Scientist: The target is a putative toxin-antitoxin system toxin component of the PIN family, from unclassified Betaproteobacteria.

Target sequence: MRVVVDTNVIVSGLISSRGAPARIVDAILDQQVIPVFSKETFSELLAVLQRRKFNRYFAAAGLSIQSFLANLSAVAEFAEVRPVRAAIRDPKDRPMLEVAGSAPPPDFIVTGDKDFVEHQYGGVLVLSPAAFCRVALPPNK

Starting minibinder sequence: MSPEEFIKAMRSGNFKENPKEYAKFIAKFFASAKTVEDKVEALRAFREFLRAYVEEEEEEEEERQ

Structure prediction before any mutation:
Amino acid sequence: MRVVVDTNVIVSGLISSRGAPARIVDAILDQQVIPVFSKETFSELLAVLQRRKFNRYFAAAGLSIQSFLANLSAVAEFAEVRPVRAAIRDPKDRPMLEVAGSAPPPDFIVTGDKDFVEHQYGGVLVLSPAAFCRVALPPNK
Amino acid sequence: MSPEEFIKAMRSGNFKENPKEYAKFIAKFFASAKTVEDKVEALRAFREFLRAYVEEEEEEEEERQ
Repeated sequence: MRVVVDTNVIVSGLISSRGAPARIVDAILDQQVIPVFSKETFSELLAVLQRRKFNRYFAAAGLSIQSFLANLSAVAEFAEVRPVRAAIRDPKDRPMLEVAGSAPPPDFIVTGDKDFVEHQYGGVLVLSPAAFCRVALPPNK
Repeated sequence: MSPEEFIKAMRSGNFKENPKEYAKFIAKFFASAKTVEDKVEALRAFREFLRAYVEEEEEEEEERQ
């Protein structure tokens, strides 16, 4: 299952013990979900992880962010994106939404931004983290 | 210690030593990972370390209140 996962969901899930973002990260590491990135969305993940509030977790483990992302890229897919011509309310969301125009398109987009839930981009359904876990992942047991 | 043994220790909460003593294994798992399966195991080990680390921080904060 190929899913575009919002950067905030990945980062939140990585440092959370429980909840929908954490379940999604665990599903990625269990190879149930293949995260789809573009160059832009993967660069955003790098930039966010470099912030002080997240870098401390890497320091605690003695692990570089570069080493983490190199390994993550081995279980990820990278898509070549096409420009989205539709009006986008927040320009920061353009890179994530442009992945919906990739070939082949992802199965889902997952984001906590309520402005996008109930929308489709290029036929790709946008789900909240909780909705994605309920619909696409097996029951948590 | 193998990544599998590490993950089991993190999940059980049975640390023979301070959790920080276990951190030294994470970088070794990443450095020695050659196959996709090795890389997945390294990522899982790091994830379980973070889960335990975050849970410990949450418990310490609750005790202060």

Colleague: The structures and all effects on binding are computed predictions, not measurements.

Scientist: Val36, in the binder's third helix, only grazes target Ala74 and Val75. Does Val36Lys bring stronger predicted binding than the starting design has?

Colleague: Yes, so it becomes the working design. Lys36 brushes those residues and target Gln31, while binder Lys39 gains contact with target Ala74. A long, polar side chain may suit this rim position, though such light contacts explain little.

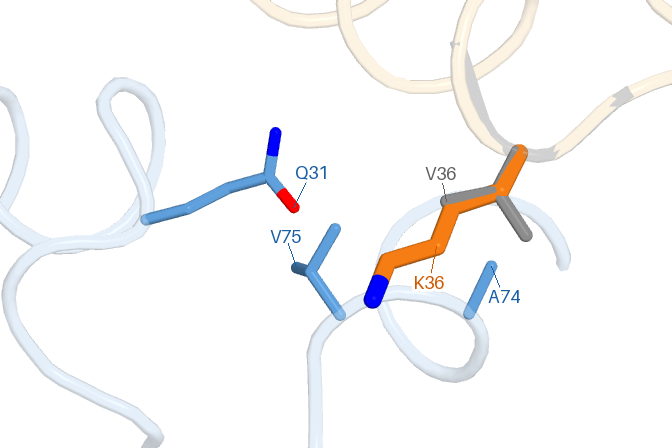
Val36Lys near target Gln31, Ala74 and Val75, with the old side chain gray, the new one orange and target residues blue. Throughout, dashed lines are the polar contacts of just the one model drawn; a bond that most other predictions lack is treated as absent in the text.

Scientist: Ile26, in the second helix, rests on target Ala61 and Leu63. Tyr53, in the third, meets target Tyr57 and Ala60. Is Ile26Val + Tyr53Phe predicted to be a stronger binder?

Colleague: No, a weaker one. Phe53 keeps the tyrosine's partners, but the shorter Val26 no longer reaches target Leu63. That lost packing may matter, although the swaps aren't separated here.

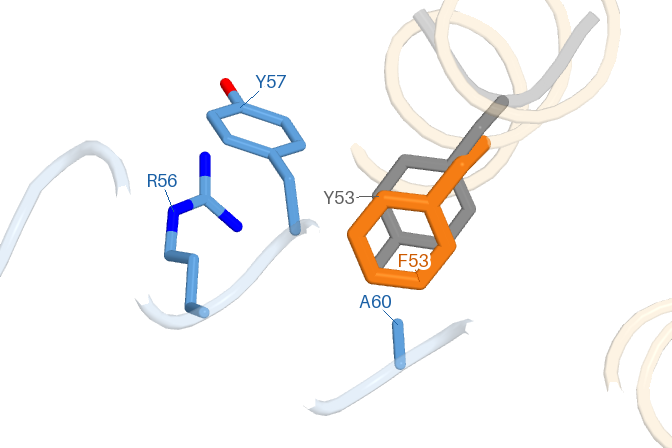
Tyr53Phe beside target Arg56, Tyr57 and Ala60.

Scientist: In the second helix, Pro19 has no lasting contact, and Ala27 skims target Ala61, Gly62 and Leu63. Pro19Gln + Ala27Arg: keep or toss?

Colleague: Keep; predicted binding improves, and both join the working design. Arg27 hydrogen-bonds to the backbone of target Ala61 and lies against Gly62, while Gln19 grazes target Ala60. Binder Arg51 gains contacts with target Gly13 and Ile15, though binder Ile26 loses its packing. Arginine's reach may help, but either swap could be responsible.

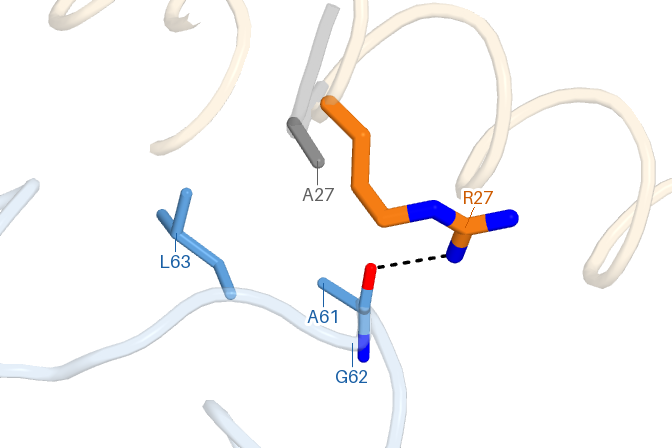
Ala27Arg beside target Ala61, Gly62 and Leu63.

Scientist: Arg27 now has that backbone bond. In the third helix, Val40 touches target Gln31, and Leu43 sits among target Leu29, Phe68, Asn71 and Leu72. Would Arg27Ala + Val40Arg + Leu43Pro leave predicted binding unaffected?

Colleague: No, it drops sharply. Arg40 adds a hydrogen bond to target Gln31, but Ala27 loses the backbone bond and Pro43 retains only target Asn71. Proline is my main suspect, since it gives up hydrophobic packing and tends to disrupt a helix.

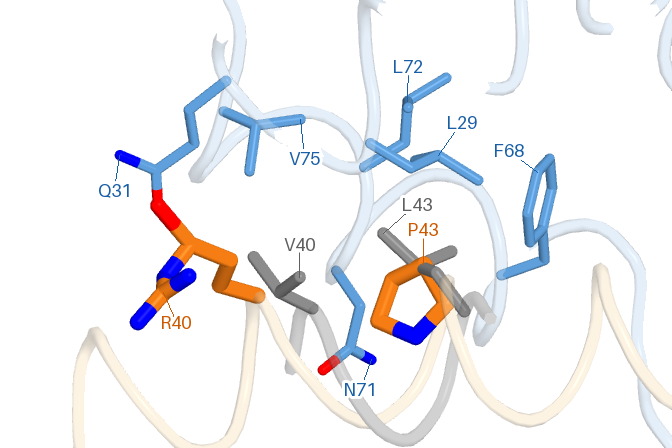
Leu43Pro and Val40Arg with target Leu29, Gln31, Phe68, Asn71, Leu72 and Val75.

Scientist: Does Leu43Glu alone, in that same mostly hydrophobic patch, strengthen predicted binding over the working design?

Colleague: No, it weakens greatly, and the binder has no reliable placement on the target. Burying a carboxylate among the target's leucines and phenylalanine would strip away its water with little compensation, which probably explains the result.

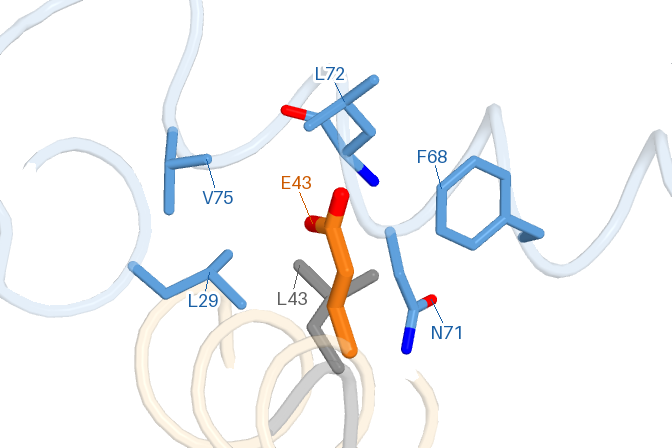
Leu43Glu laid onto the earlier design's pose, with target Leu29, Phe68, Asn71, Leu72 and Val75.

Scientist: Lys20, in the second helix, makes no consistent contact, and Tyr53 lies against target Tyr57 and Ala60. Is Lys20Glu + Tyr53Phe expected to bind more strongly?

Colleague: No, about as well, so the working design stays. Glu20 also stays clear of the target, and Phe53 keeps the same partners. The hydroxyl looks dispensable, which points toward Ile26Val as the earlier problem, although the background has since changed.

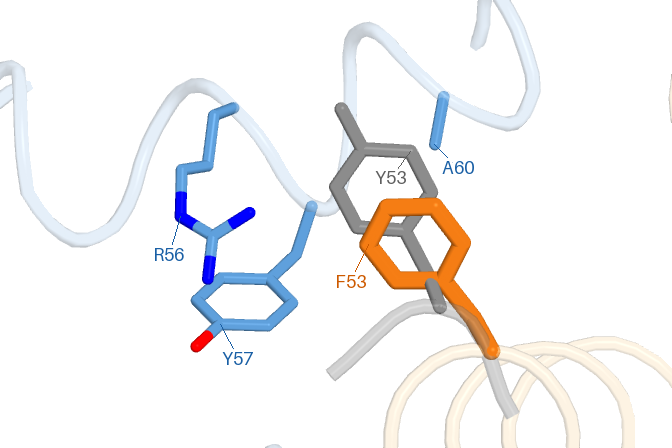
Tyr53Phe with target Arg56, Tyr57 and Ala60.

Scientist: Along the third helix, Lys39 touches target Asn71 and Ala74, while Glu62 has no regular partner. Keep or toss Lys39Ile + Glu62Ala?

Colleague: Toss; modelled binding worsens. Ile39 keeps the same partners and Ala62 has none. Nearby, binder Phe30 loses target Ser67, and binder Leu43 trades target Leu72 for Val75. A branched side chain might disturb its neighbours, but the contacts give no clear cause.

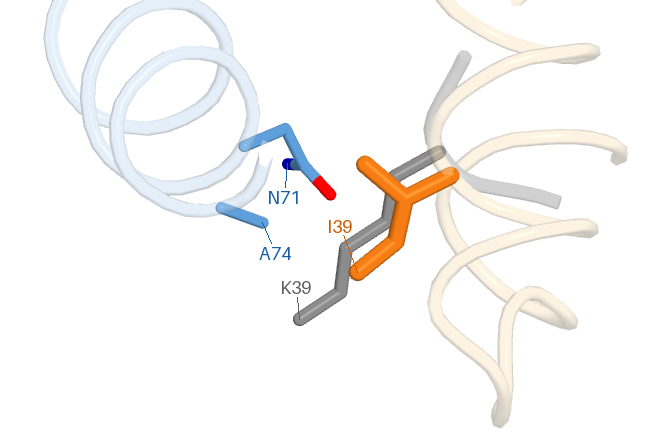
Lys39Ile beside target Asn71 and Ala74.

Scientist: Ala33, in a binder loop, grazes target Asn71. In the third helix, Arg44 forms a salt bridge with target Asp30 and hydrogen-bonds to target Leu29's backbone, while Phe49 covers target Ala60 and Ala61. Would Ala33Lys + Arg44Met + Phe49Gln leave predicted binding as it is?

Colleague: No, it falls steeply, with no trustworthy bound arrangement. Methionine cannot replace arginine's polar bonds, and glutamine is a poorer cover for alanine methyl groups. Either could matter, as could the loop swap.

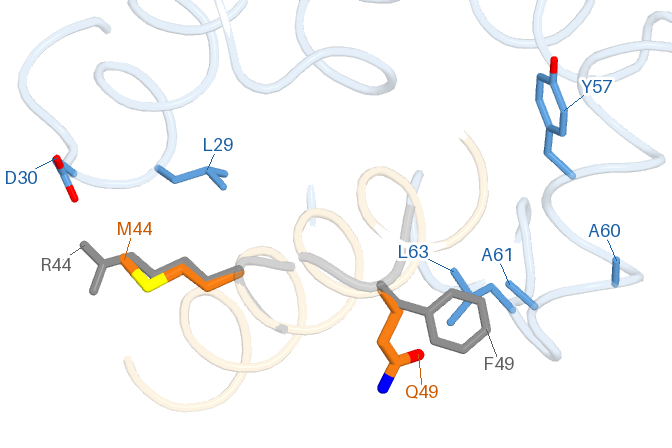
Phe49Gln and Arg44Met with target Leu29, Asp30, Tyr57, Ala60, Ala61 and Leu63.

Scientist: Ala23, in the second helix, touches target Ala61. In the third, Leu50 meets target Leu14 and Tyr57, and Tyr53 meets target Tyr57 and Ala60. Does Ala23Met + Leu50Ile + Tyr53Trp improve predicted binding?

Colleague: No, it weakens. Met23 adds target Ala60, Ile50 adds target Ile15, and Trp53 keeps the old partners. However, binder Phe49 loses both target alanines, and binder Phe46 loses target Ala61. The bulkier residues may crowd out existing packing.

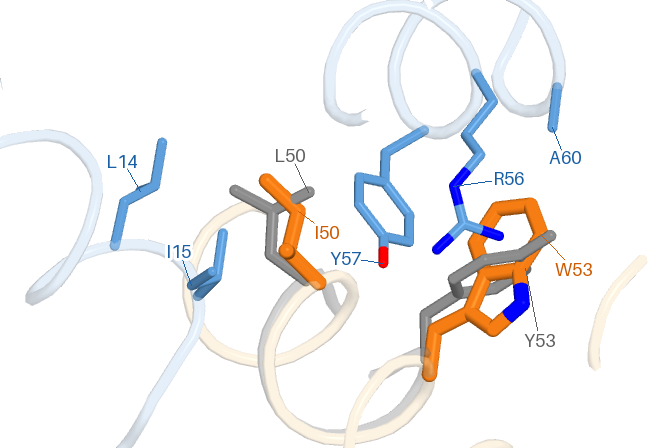
Leu50Ile and Tyr53Trp with target Leu14, Ile15, Arg56, Tyr57 and Ala60.

Scientist: Arg44 pairs with target Asp30. Phe46, midway along the same helix, nestles among target Phe58, Ala61, Leu63 and Phe68. Is Arg44Glu + Phe46Trp a stronger binder in the predictions?

Colleague: No, a much weaker one. Trp46 keeps those partners, adds target Tyr57 and hydrogen-bonds to target Leu14's backbone, but Glu44 disengages. Repulsion from target Asp30 is a plausible cause, though the larger ring could also strain the fit.

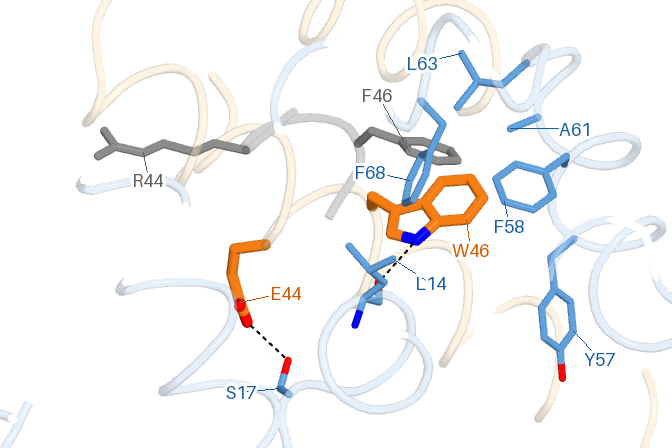
Phe46Trp and Arg44Glu with target Leu14, Ser17, Tyr57, Phe58, Ala61, Leu63 and Phe68.

Scientist: Ala23 and Phe49 share target Ala61, Phe49 also covers target Ala60, and Leu50 meets target Leu14 and Tyr57. Ala23Ser + Phe49Ile + Leu50Val: keep or toss?

Colleague: Toss; computed binding is far worse. Ser23 gains a hydrogen bond to target Ala60's backbone, but Ile49 loses steady contact and Val50 loses target Leu14. These smaller side chains probably leave gaps, and their branching near the backbone is less favorable in a helix.

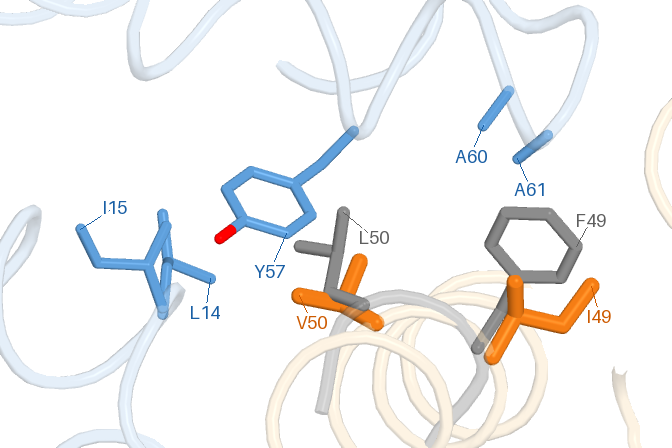
Leu50Val and Phe49Ile with target Leu14, Ile15, Tyr57, Ala60 and Ala61.

Scientist: Is it true that Arg44His, replacing the arginine that holds target Leu29 and Asp30, leaves predicted binding unaffected?

Colleague: Yes, essentially, and the working design keeps arginine. His44 preserves the bond to target Leu29's backbone and replaces the salt bridge with a hydrogen bond to target Asp30. Donating hydrogen bonds may therefore matter more here than carrying a full positive charge.

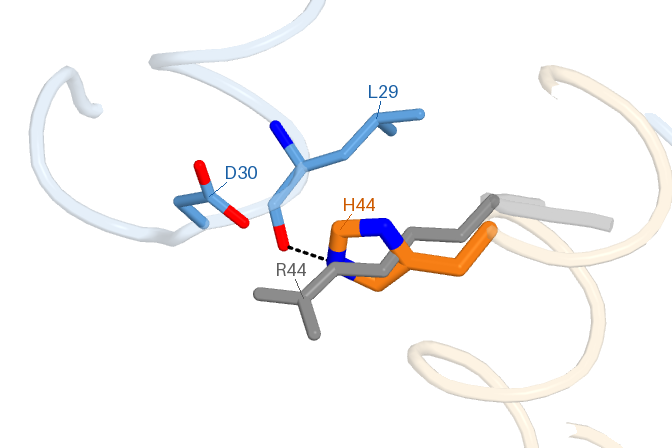
Arg44His beside target Leu29 and Asp30.

Scientist: Arg27 bonds to target Ala61's backbone, and Leu50 lies against target Leu14 and Tyr57. Does Arg27Trp + Leu50Lys bring stronger predicted binding?

Colleague: No, far weaker. Trp27 only skims target Ala61 and Gly62. Lys50 hydrogen-bonds to the backbones of target Leu14 and Ile15, while binder Arg51 loses its bonds to target Gly13 and Ser16. The new bonds may not repay the cost of putting a charge in hydrophobic surroundings, but Trp27 could share the blame.

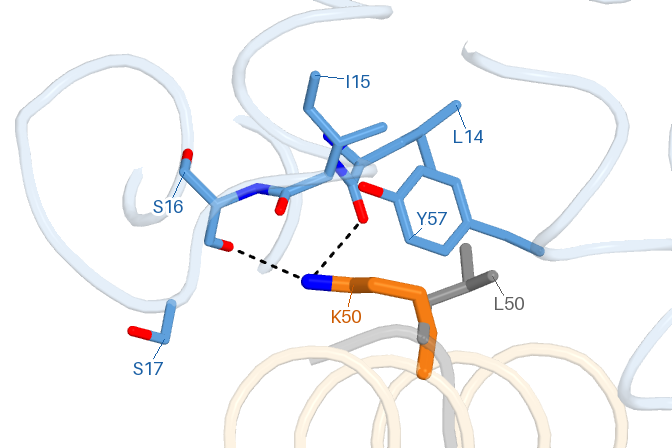
Leu50Lys with target Leu14, Ile15, Ser16, Ser17 and Tyr57.

Scientist: Phe46 contacts target Phe58, Ala61, Leu63 and Phe68. Is the Phe46Val variant predicted to bind more strongly?

Colleague: No, about equally, and it isn't carried forward. Val46 retains only target Leu63 and Phe68, but binder Leu50 picks up target Phe58. That compensation may be why the ring can go. Binder Arg27 also loses its backbone bond, so that bond seems less than essential.

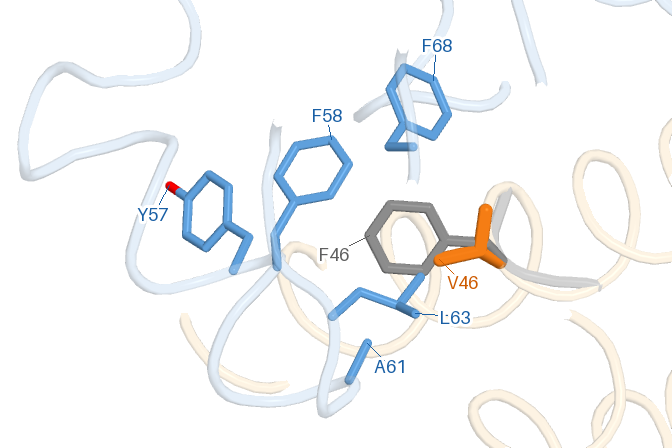
Phe46Val with target Tyr57, Phe58, Ala61, Leu63 and Phe68.

Scientist: Leu43 fills the patch of target Leu29, Phe68, Asn71 and Leu72. Keep or toss Leu43Met?

Colleague: Either; predicted binding is about the same, and leucine stays. Met43 keeps those partners and reaches target Val75 too. Unlike glutamate, methionine is nonpolar, and it is close to leucine in size, which likely explains the tolerance.

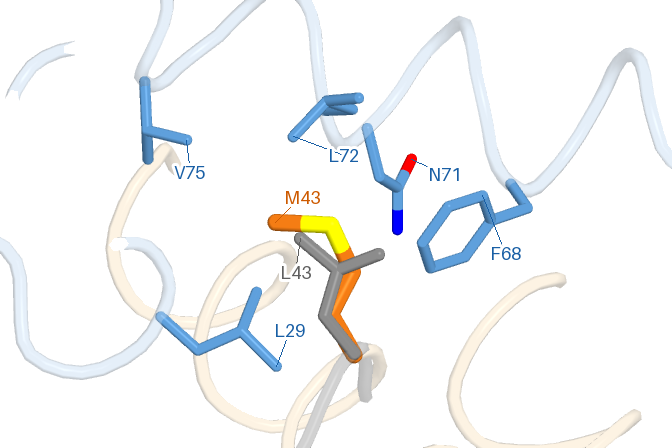
Leu43Met among target Leu29, Phe68, Asn71, Leu72 and Val75.

Scientist: Phe30, in the second helix, rests on target Leu63, Ser67 and Asn71, beside Leu43's patch. Would Phe30Thr + Leu43Thr leave modelled binding unchanged?

Colleague: No, it drops a long way. Both threonines fall short of target Asn71, and Thr43 also loses target Leu72. Small, partly polar side chains probably leave this surface underfilled, though I can't divide the loss between them.

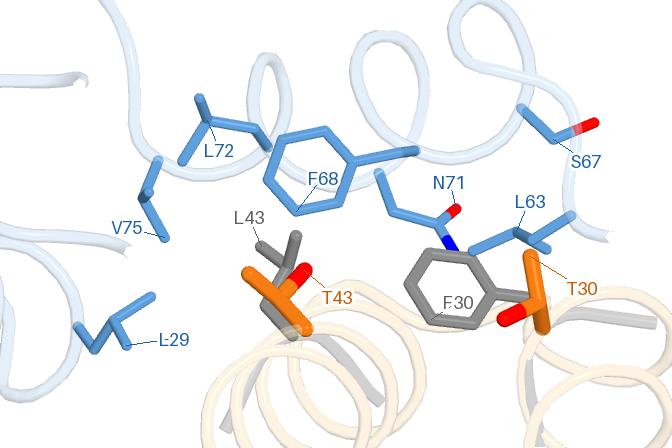
Leu43Thr and Phe30Thr with target Leu29, Leu63, Ser67, Phe68, Asn71, Leu72 and Val75.

Scientist: Arg27 bonds to target Ala61, Phe49 covers target Ala60 and Ala61, and Glu55, in the third helix, brushes target Ser17. Does Arg27Lys + Phe49Leu + Glu55Leu strengthen predicted binding?

Colleague: No, it weakens. Leu55 settles against target Ser17, but Lys27 lacks the backbone bond and Leu49 only grazes target Ala61. Every variant replacing Phe49 has fared worse, suggesting that its broad ring matters, although other swaps always came along.

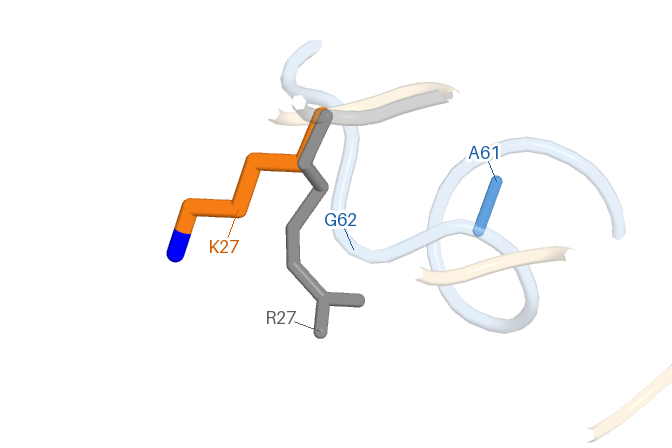
Arg27Lys beside target Ala61 and Gly62.

Scientist: Phe30 touches target Leu63, Ser67 and Asn71. In the third helix, Ala42 skims target Asn71, and Arg44 holds target Leu29 and Asp30. Is Phe30Trp + Ala42Tyr + Arg44Ala expected to be a stronger binder?

Colleague: No, much weaker. Trp30 adds target Phe68 and a hydrogen bond to target Ser67's backbone, but neither Tyr42 nor Ala44 engages the target. Losing the polar bonds at 44 is again a likely contributor, and crowding by the new rings is possible.

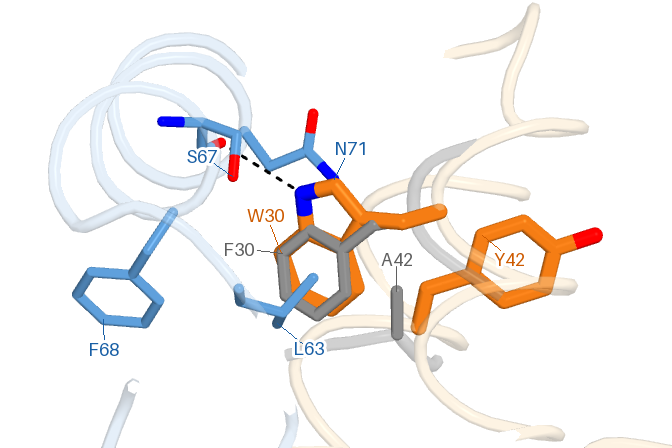
Phe30Trp and Ala42Tyr with target Leu63, Ser67, Phe68 and Asn71.

Scientist: Leu43 and Phe46 sit in their hydrophobic patches on either side of target Phe68. Arg47, next along the helix, forms a salt bridge with target Asp26 and touches target Leu29. Leu43Met + Phe46Leu + Arg47Ile: keep or toss?

Colleague: Keep; predicted binding improves, making this the working design. Met43 retains leucine's partners, and Leu46 holds target Phe58, Leu63 and Phe68. Ile47 gives up the salt bridge but lies against target Leu14 and Leu29, while binder Arg51 still pairs with target Asp26. A more continuous hydrophobic face may explain the gain. Leu43Met alone made little difference, which points toward the other swaps or the combination.

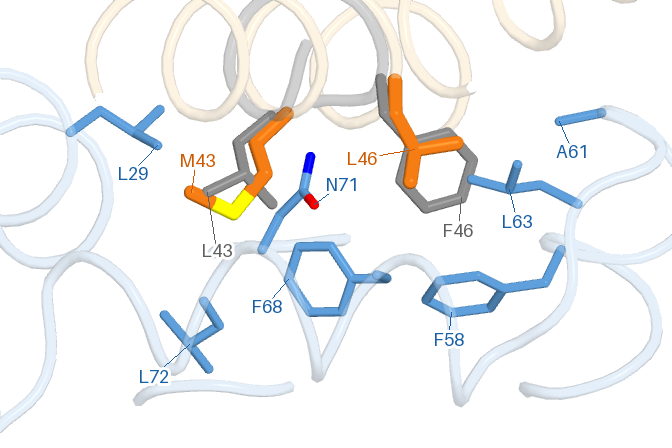
Leu43Met and Phe46Leu with target Leu29, Phe58, Ala61, Leu63, Phe68, Asn71 and Leu72.

Scientist: Which design comes out best overall?

Colleague: That one, carrying Pro19Gln + Ala27Arg + Val36Lys + Leu43Met + Phe46Leu + Arg47Ile. It is predicted to bind far better than the starting design, with a confidently modelled interface.

Final sequence: MSPEEFIKAMRSGNFKENQKEYAKFIRKFFASAKTKEDKVEAMRALIEFLRAYVEEEEEEEEERQ

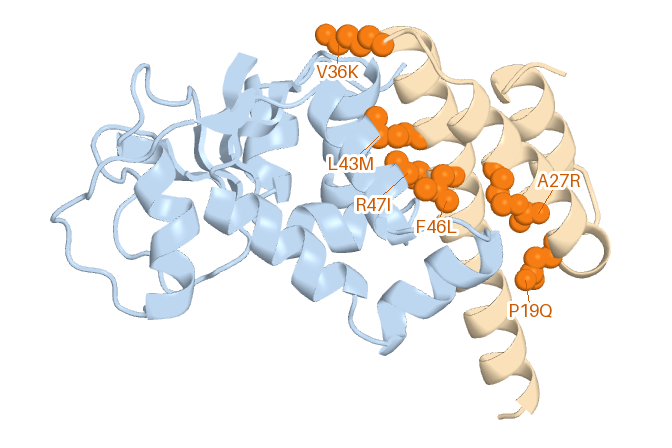
The whole final complex, with the target pale blue, the binder pale orange and side chains that differ from the start as orange spheres.

Scientist: So what does this target want from a binder?

Colleague: The predictions favor a hydrophobic helix face, with binder positions 43, 46, 47 and 50 covering target Leu14, Leu29, Phe58, Leu63, Phe68 and Leu72. Position 43 takes leucine or methionine, and 46 needs no aromatic ring. The best design has isoleucine at 47 and leucine at 50. Binder Phe30 and Phe49 flank this face, and phenylalanine appears to serve as well as tyrosine at 53.

Around the edge, they favor long polar side chains: lysine at binder position 36, probably arginine at 27, and a hydrogen-bond donor at 44 for target Leu29 and Asp30. The best design also keeps binder Arg51 against target Asp26, with binder Glu57 and Glu58 pairing with target Arg56 and Arg18.

They argue most clearly against glutamate at binder position 43. From combined swaps, and so less certainly, they also disfavor proline or threonine there, charge at 50, smaller residues at 30, 49 or 50, and losing the donor at 44. Extra hydrogen bonds do not rescue the variants that give up this packing or polar anchoring.